# Side chains at the interface of a minibinder and ribonuclease VapC

Target, ribonuclease VapC: MNVQVLDTSALVEFLVGSDALAERVRTRTAGSRLAAPHAVDLECASVLRGLVRGNKLPESEAVRALDLLGRMQLHRYDHAPLLPRIWELRHNMWPYDASYVALAEMLNAELVTADRKLAAAPGLRCTVTDLRDGE

Starting binder: SKLTKSERQTKIAMKLVKKAEKMAKKLLAKDASKGEKKKAVKDFKKELSKKDLTKTQKDALAQFYQILLNANQ

A model of the two together, with the target as the first chain:
């Protein structure tokens, strides 16, 4: 069974997306075990908060998404032991993006993202799938 | 069904993360000395060298364990 690291952009699309991008995330992740740093929980909550405040997502849907996030099978990892690699990547990406990369590299797992900037970042030592390219 | 080499390497790494966490917790709980921690890292690296892992995985796992042992002395 394949293992995939999801960053926040992919996970939010998985949880609340209703368009072609969401369908790509769900299809790409089908049958895989999912992994992420624990920080993904707070980042997802932050993104969902912004979507609700911006009138882009009903509050009831954000609550449902957080409930699903808490119940779904997601292998969560501590980020602190990854900090040296996160720091090494500091010139190419934000530290929280680097946490997903560092985890994927350590596990030799595919990193799934809907963020084109992360997918195009230099110096990665993992396979990255950019969901916005679609195919 | 057989796992690919990459899938095996991922599965091994996931198990080694859990093992590293357990070993670090035990050493920190008994207030292991700096020397004991250094030996533990050396022993873990020796174990990693025997596993069919990528160089990136071995380097990352060793560093992972090192940092766990340095946490909250």
């Amino acid at each position: 069974m394949n293992v995939q690291v999801l960053d926040t952009s992919a996970l939010v699309e998985f949880l609340v997306g209703s368009d072609a991008l969401a369908e790509r995330v769900r299809t790409r992740t089908a049958g895989s075990r999912l992994a992420a740093p624990h920080a993904v929980d707070l980042e997802c909550a932050s993104v969902l908060r912004g979507l609700v405040r911006g009138n882009k997502l009903p509050e009831s849907e954000a609550v449902r998404a957080l409930d699903l996030l808490g119940r779904m099978q997601l292998h969560r990892y501590d980020h602190a032991p990854l900090l040296p690699r996160i720091w090494e990547l500091r010139h190419n990406m934000w530290p929280y993006d680097a946490s997903y990369v560092a985890l994927a590299e350590m596990l030799n797992a595919e990193l799934v993202t809907a963020d084109r900037k992360l997918a195009a970042a230099p110096g990665l030592r993992c396979t990255v799938t950019d969901l916005r390219d679609g195919e | 069904s057989k796992l690919t080499k990459s899938e095996r390497q991922t599965k091994i790494a996931m198990k080694l993360v859990k093992k590293a966490e357990k070993m670090a917790k035990k050493l920190l709980a008994k207030d292991a000395s700096k020397g004991e921690k250094k030996k533990a890292v050396k022993d873990f690296k020796k174990e990693l060298s025997k596993k069919d892992l990528t160089k990136t995985q071995k380097d990352a796992l060793a560093q992972f364990y090192q940092i766990l042992l340095n946490a909250n002395q």

All structures and outcomes described here were computed, and none was verified by measurement.

## Helix 3 and the surface around target M106

Trial 1 made the substitution F64→Y in binder helix 3, where the phenylalanine had rested on target P81 and M106. Predicted binding improved, and the variant became the incumbent, the best design so far and the basis for the next trial. Y64 kept both contacts and also reached target L82, suggesting that the longer side chain covered this nonpolar patch more fully.

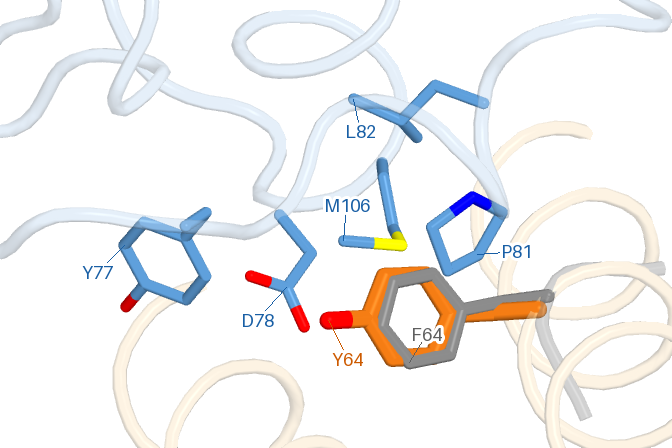
F64→Y, with the old side chain in gray, the new one in orange, and target Y77, D78, P81, L82 and M106 in blue. Throughout, dashed lines are the polar contacts of just the one model drawn; a bond that most other predictions lack is treated as absent in the text.

Trial 2 introduced Q9→H/Y64→F. Binder Q9 had formed a hydrogen bond to target N108, and Y64 had touched target P81, L82 and M106. This sequence was predicted to bind far more loosely than the incumbent. It could not be placed reliably on the target. The setback exceeded the earlier gain from tyrosine, so replacing Q9 probably contributed.

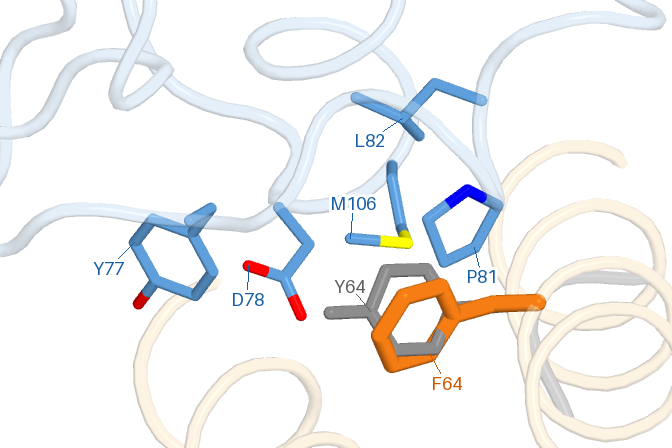
Y64→F, overlaid on the earlier design's pose, with target Y77, D78, P81, L82 and M106.

Trial 3 evaluated L61→H, at a leucine that lay against target M106. The computed verdict was strongly unfavorable. No dependable arrangement of the complex emerged, but a polar ring would plausibly be a poor partner for the hydrophobic methionine.

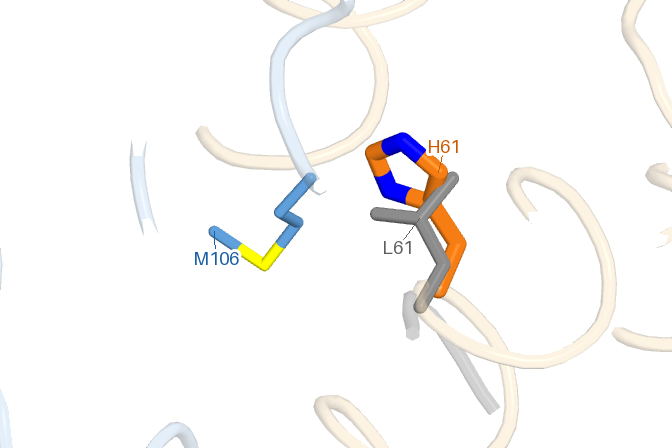
L61→H beside target M106.

Trial 4 applied Y64→V to the ring covering target P81, L82 and M106. In this variant, interaction with the target was expected to be heavily disfavored. The binder's position was uncertain; a short, branched valine probably could not span the patch as either aromatic residue had.

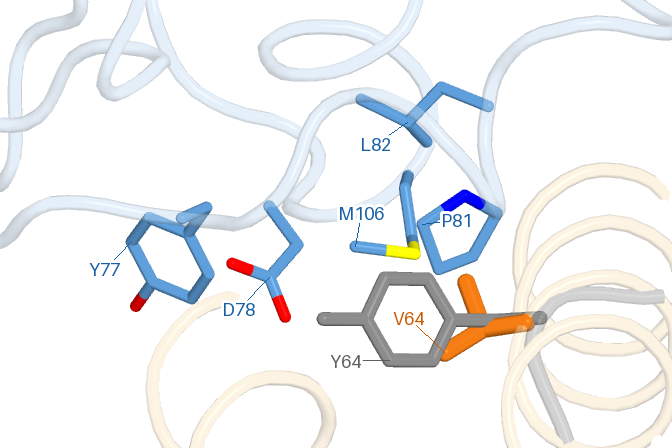
Y64→V, overlaid on the earlier design's pose, with target Y77, D78, P81, L82 and M106.

Trial 5 combined Q57→V/L61→V. Binder Q57 had hydrogen-bonded to the backbone of target L107 and touched N108, while binder L61 had met target M106. Computation suggested much poorer binding, and gave no trustworthy contacts. Valine lacks the amide of glutamine and the reach of leucine, so either substitution could have been responsible.

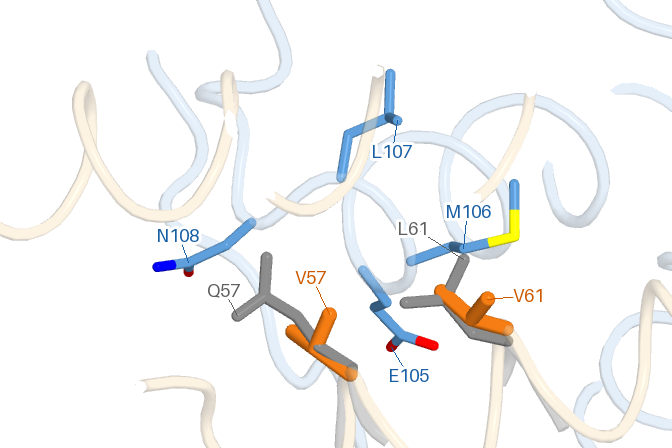
Q57→V/L61→V, overlaid on the earlier design's pose, with target E105, M106, L107 and N108.

Trial 6 made A60→F, where a methyl group had touched target M106. The model indicated a greatly weakened interface and did not settle on a binding geometry. A rigid aromatic ring may have been too bulky for the space between helix 3 and the target.

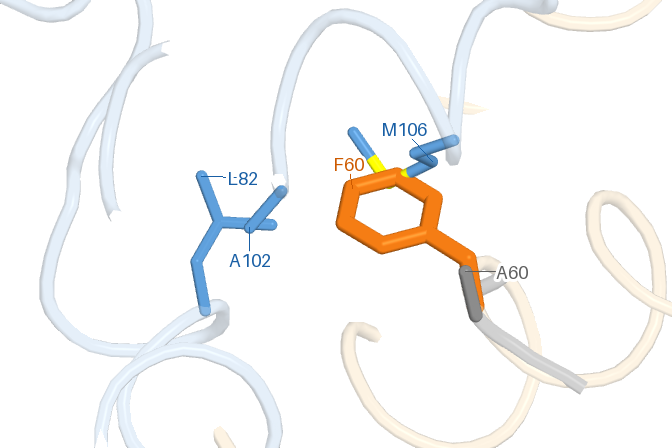
A60→F, overlaid on the earlier design's pose, with target L82, A102 and M106.

## The rim near target R125, N2 and P81

Trial 7 tested T56→S, at a threonine in contact with target E105 and R125. Predicted binding deteriorated sharply. S56 retained only R125, and binder Y64 lost its contact with target L82. Serine keeps the hydroxyl but lacks the methyl group, which may have helped to seat the whole helix.

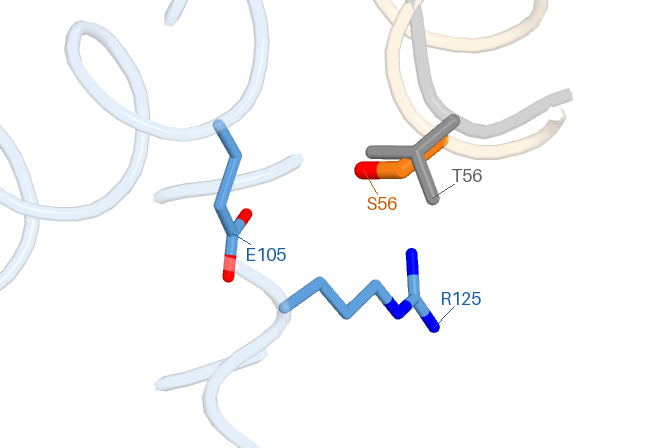
T56→S beside target E105 and R125.

Trial 8 placed E7→I in helix 1, where the glutamate had only grazed target M1 and N2. The resulting sequence was predicted to bind much more loosely, with no reliable placement. Such light contacts did not explain so large an effect, although a polar side chain may suit the target's amino terminus better.

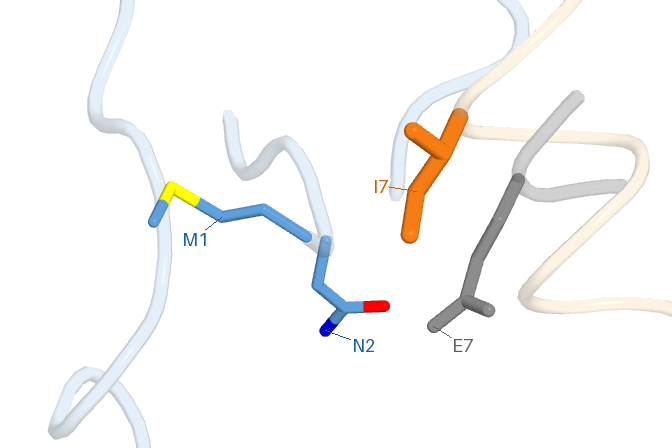
E7→I beside target M1 and N2.

Trial 9 evaluated I67→S in helix 3, where the isoleucine had lain across target P81 and P84. The predicted effect was strongly favorable, and S67 joined Y64 in the incumbent. Serine still touched both prolines and added a hydrogen bond to the P81 backbone. Binder Q63 also gained a contact with target R85 and a hydrogen bond to target E88. The smaller residue probably let this part of the helix settle closer.

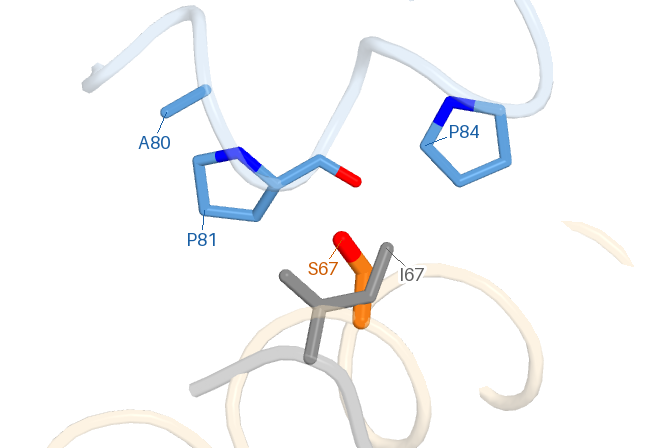
I67→S beside target A80, P81 and P84.

## The span from target L107 to P81

Trial 10 made M14→L in helix 1, where the methionine had reached target V3 and H75. Interaction was predicted to be disfavored relative to the new incumbent. L14 touched target L107 instead, while binder T10 and Q57 lost their packing against that residue. The branched leucine apparently fell short of the original partners and disturbed its neighbors.

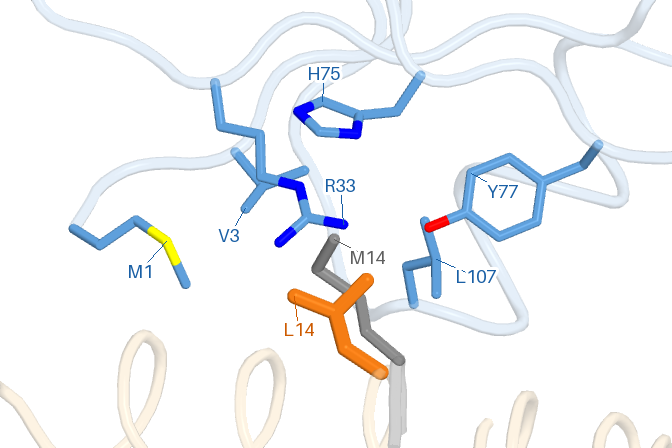
M14→L among target M1, V3, R33, H75, Y77 and L107.

Trial 11 introduced S6→A/Q57→M. Binder S6 had brushed target N108, and Q57 had lain against target L107 and N108, hydrogen-bonding to the L107 backbone. The calculation pointed to far poorer binding and left the complex ill defined. Methionine cannot reproduce the amide's hydrogen bond, a plausible cause, though the alanine was not tested separately.

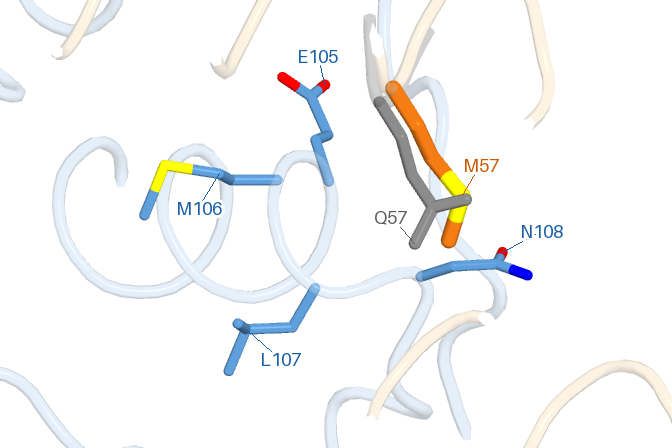
Q57→M, overlaid on the earlier design's pose, with target E105, M106, L107 and N108.

Trial 12 applied S67→D to the serine that touched target P81 and P84 and bonded to the P81 backbone. According to the model, the interface weakened severely, and no credible contacts could be assigned. A carboxylate is costly to bury against prolines and cannot donate a hydrogen bond to a backbone carbonyl, which may account for the result.

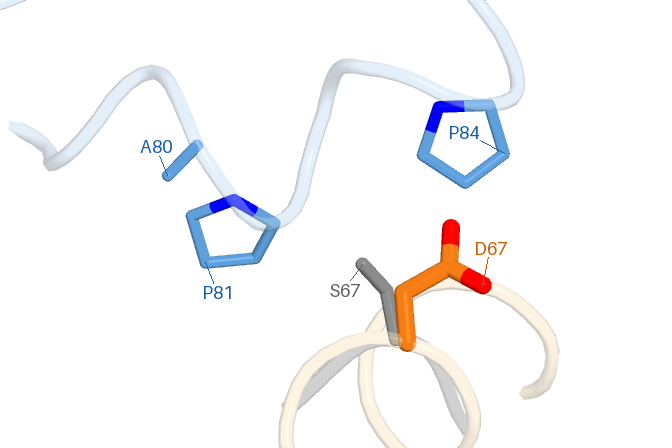
S67→D, overlaid on the earlier design's pose, with target A80, P81 and P84.

Trial 13 combined S6→Q/A60→L, at residues that had, respectively, skimmed target N108 and rested on target M106. Predicted binding improved, and both substitutions entered the incumbent. Q6 hydrogen-bonded to the N108 backbone, and L60 reached target R85 and E105 as well as M106. Binder Q63 gained a hydrogen bond to the R85 backbone, while binder S67 lost its bond to target P81. Both longer side chains seemed to bridge gaps, but the credit could not be divided between them.

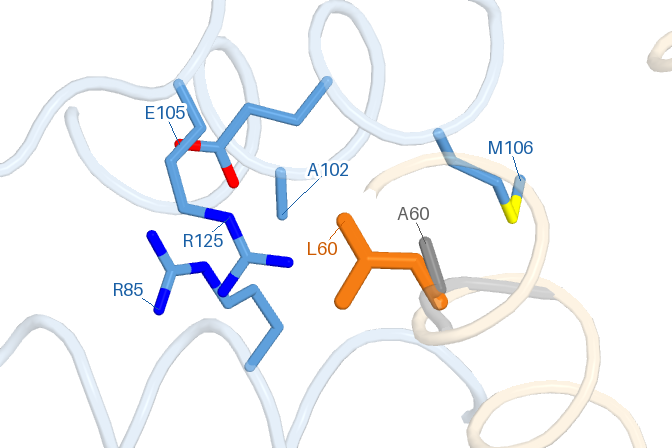
A60→L among target R85, A102, E105, M106 and R125.

Trial 14 tested A13→M, at an alanine set against target L107. The sequence carrying it was expected to bind far more loosely. Its orientation on the target was unresolved; helix 1 probably passed too close to L107 to admit a long side chain.

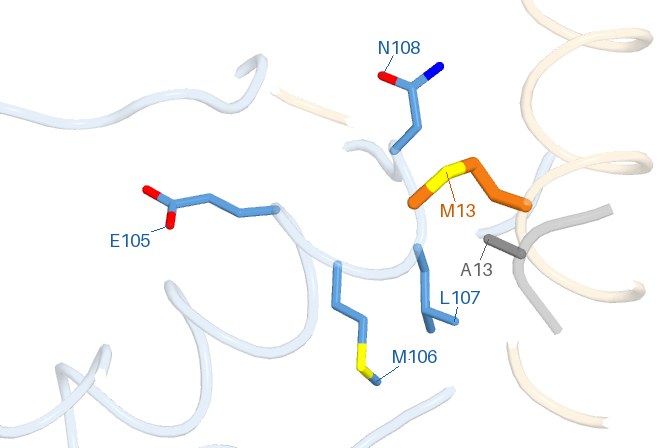
A13→M beside target E105, M106, L107 and N108.

Trial 15 evaluated V17→E/S67→A. Binder V17 had touched target Y77 and M106, and S67 had touched target P81 and P84. The computed verdict was unfavorable. Both new residues kept the same partners, so the contacts alone offered no explanation. Charge on a hydrophobic surface, loss of the serine hydroxyl, or both might have been the cost.

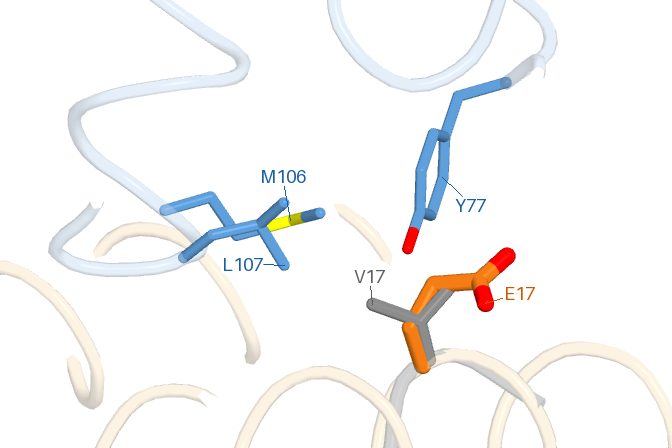
V17→E beside target Y77, M106 and L107.

## The polar groups around target N108 and R125

Trial 16 made Q57→K, replacing the amide that bonded to the backbone of target L107 and lay against L107 and N108. Interaction was predicted to be strongly disfavored, and the binder found no well-defined position. Lysine can donate hydrogen bonds, but its charge and length probably fitted poorly here. Together with the valine and methionine variants, this suggested a specific need for glutamine.

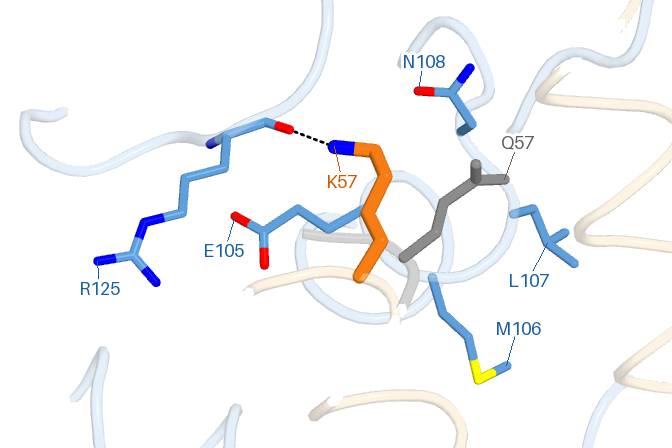
Q57→K, overlaid on the earlier design's pose, with target E105, M106, L107, N108 and R125.

Trial 17 applied T56→W to the threonine beside target E105 and R125. Computation suggested much poorer binding. W56 touched only R125. Binder Q57 gained a hydrogen bond to the backbone of target M106 but lost its packing against L107, and binder E7 no longer rested on target N2. Both a smaller and a larger residue had now lost E105, implying that the fit depended on threonine's size and shape.

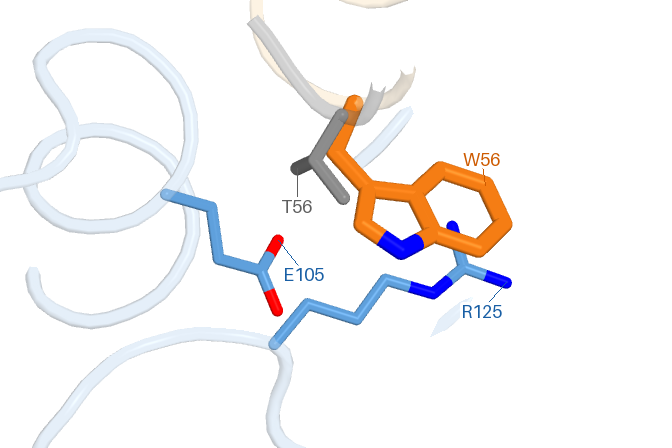
T56→W beside target E105 and R125.

Trial 18 introduced D59→E/L60→W. Binder D59 had scarcely reached target R125, and L60 had contacted target R85, E105 and M106. The model reported a greatly weakened interface. E59 nevertheless formed a salt bridge with R125, and W60 kept the leucine's partners, added R125 and hydrogen-bonded to E105. Farther along the helix, binder Q63 lost its packing on target R85 and its bond to E88, and binder S67 lost target P84. The large ring may have levered that segment away, although its effect was not separated from that of E59.

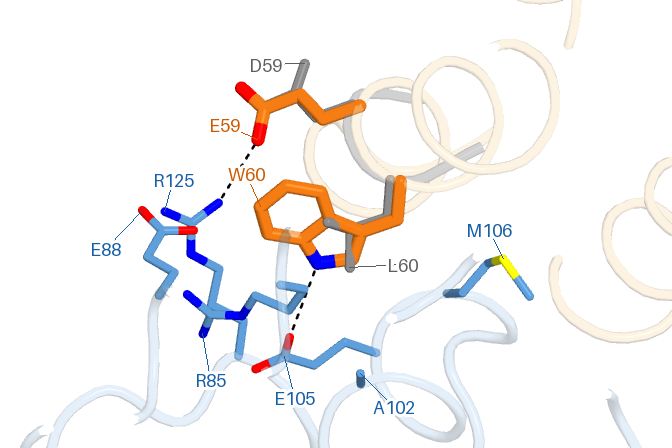
D59→E/L60→W among target R85, E88, A102, E105, M106 and R125.

Trial 19 tested T10→I. The threonine had touched target V3 and L107 and hydrogen-bonded to the backbones of L107 and N108. Predicted binding deteriorated, and the incumbent stood. I10 contacted target V3, N108 and A109 but made neither hydrogen bond, so the added nonpolar surface apparently did not compensate for the missing hydroxyl.

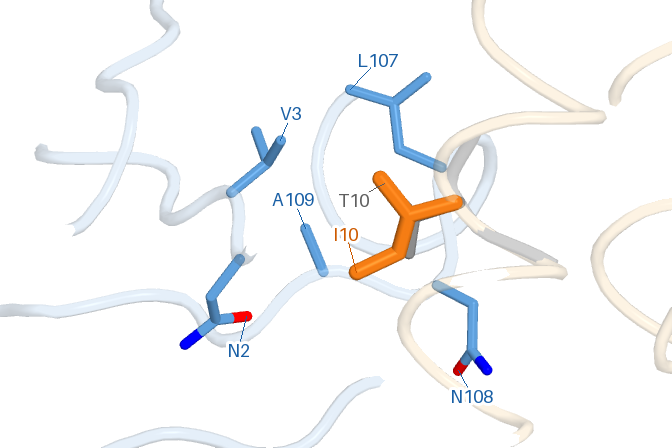
T10→I among target N2, V3, L107, N108 and A109.

## The interface as a whole

The best design carried S6→Q/A60→L/F64→Y/I67→S. Its interface was modelled with confidence, and it was predicted to bind far better than the starting binder.

Best design: SKLTKQERQTKIAMKLVKKAEKMAKKLLAKDASKGEKKKAVKDFKKELSKKDLTKTQKDLLAQYYQSLLNANQ

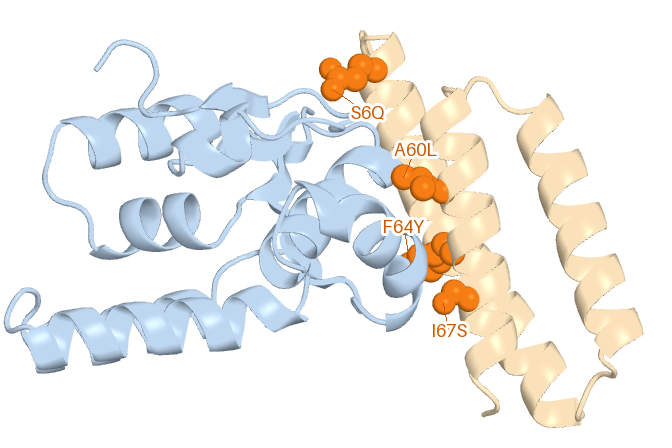
The whole final complex, with the target in pale blue, the binder in pale orange, and the side chains that differ from the start as orange spheres.

The predictions favored a binder that surrounded target M106 and L107 with largely nonpolar side chains of matched size. Helix 1 supplied a small A13 and a hydrophobic V17, with a flexible M14 extending to target V3 and H75. Helix 3 supplied leucines at 60 and 61 and an aromatic ring at 64, preferably tyrosine, which linked target M106 to P81 and L82. Against target P81 and P84, a small, uncharged serine at 67 gave the largest predicted gain, probably in part by letting binder Q63 reach target R85 and E88.

Around this core, the predictions favored neutral hydrogen-bonding groups facing target L107 and N108, especially their backbone: threonine at binder position 10, glutamine at 57 and, on the evidence of paired substitutions only, glutamines at 6 and 9. At the rim, they favored keeping binder T56 and E7.

They argued against a long side chain at 13, aromatic bulk at 56 or 60, a polar ring at 61, shortening at 14, 56 or 64, and charge at 57, 67 and possibly 17. A new salt bridge or hydrogen bond did not ensure better predicted binding when packing was lost elsewhere along the helices.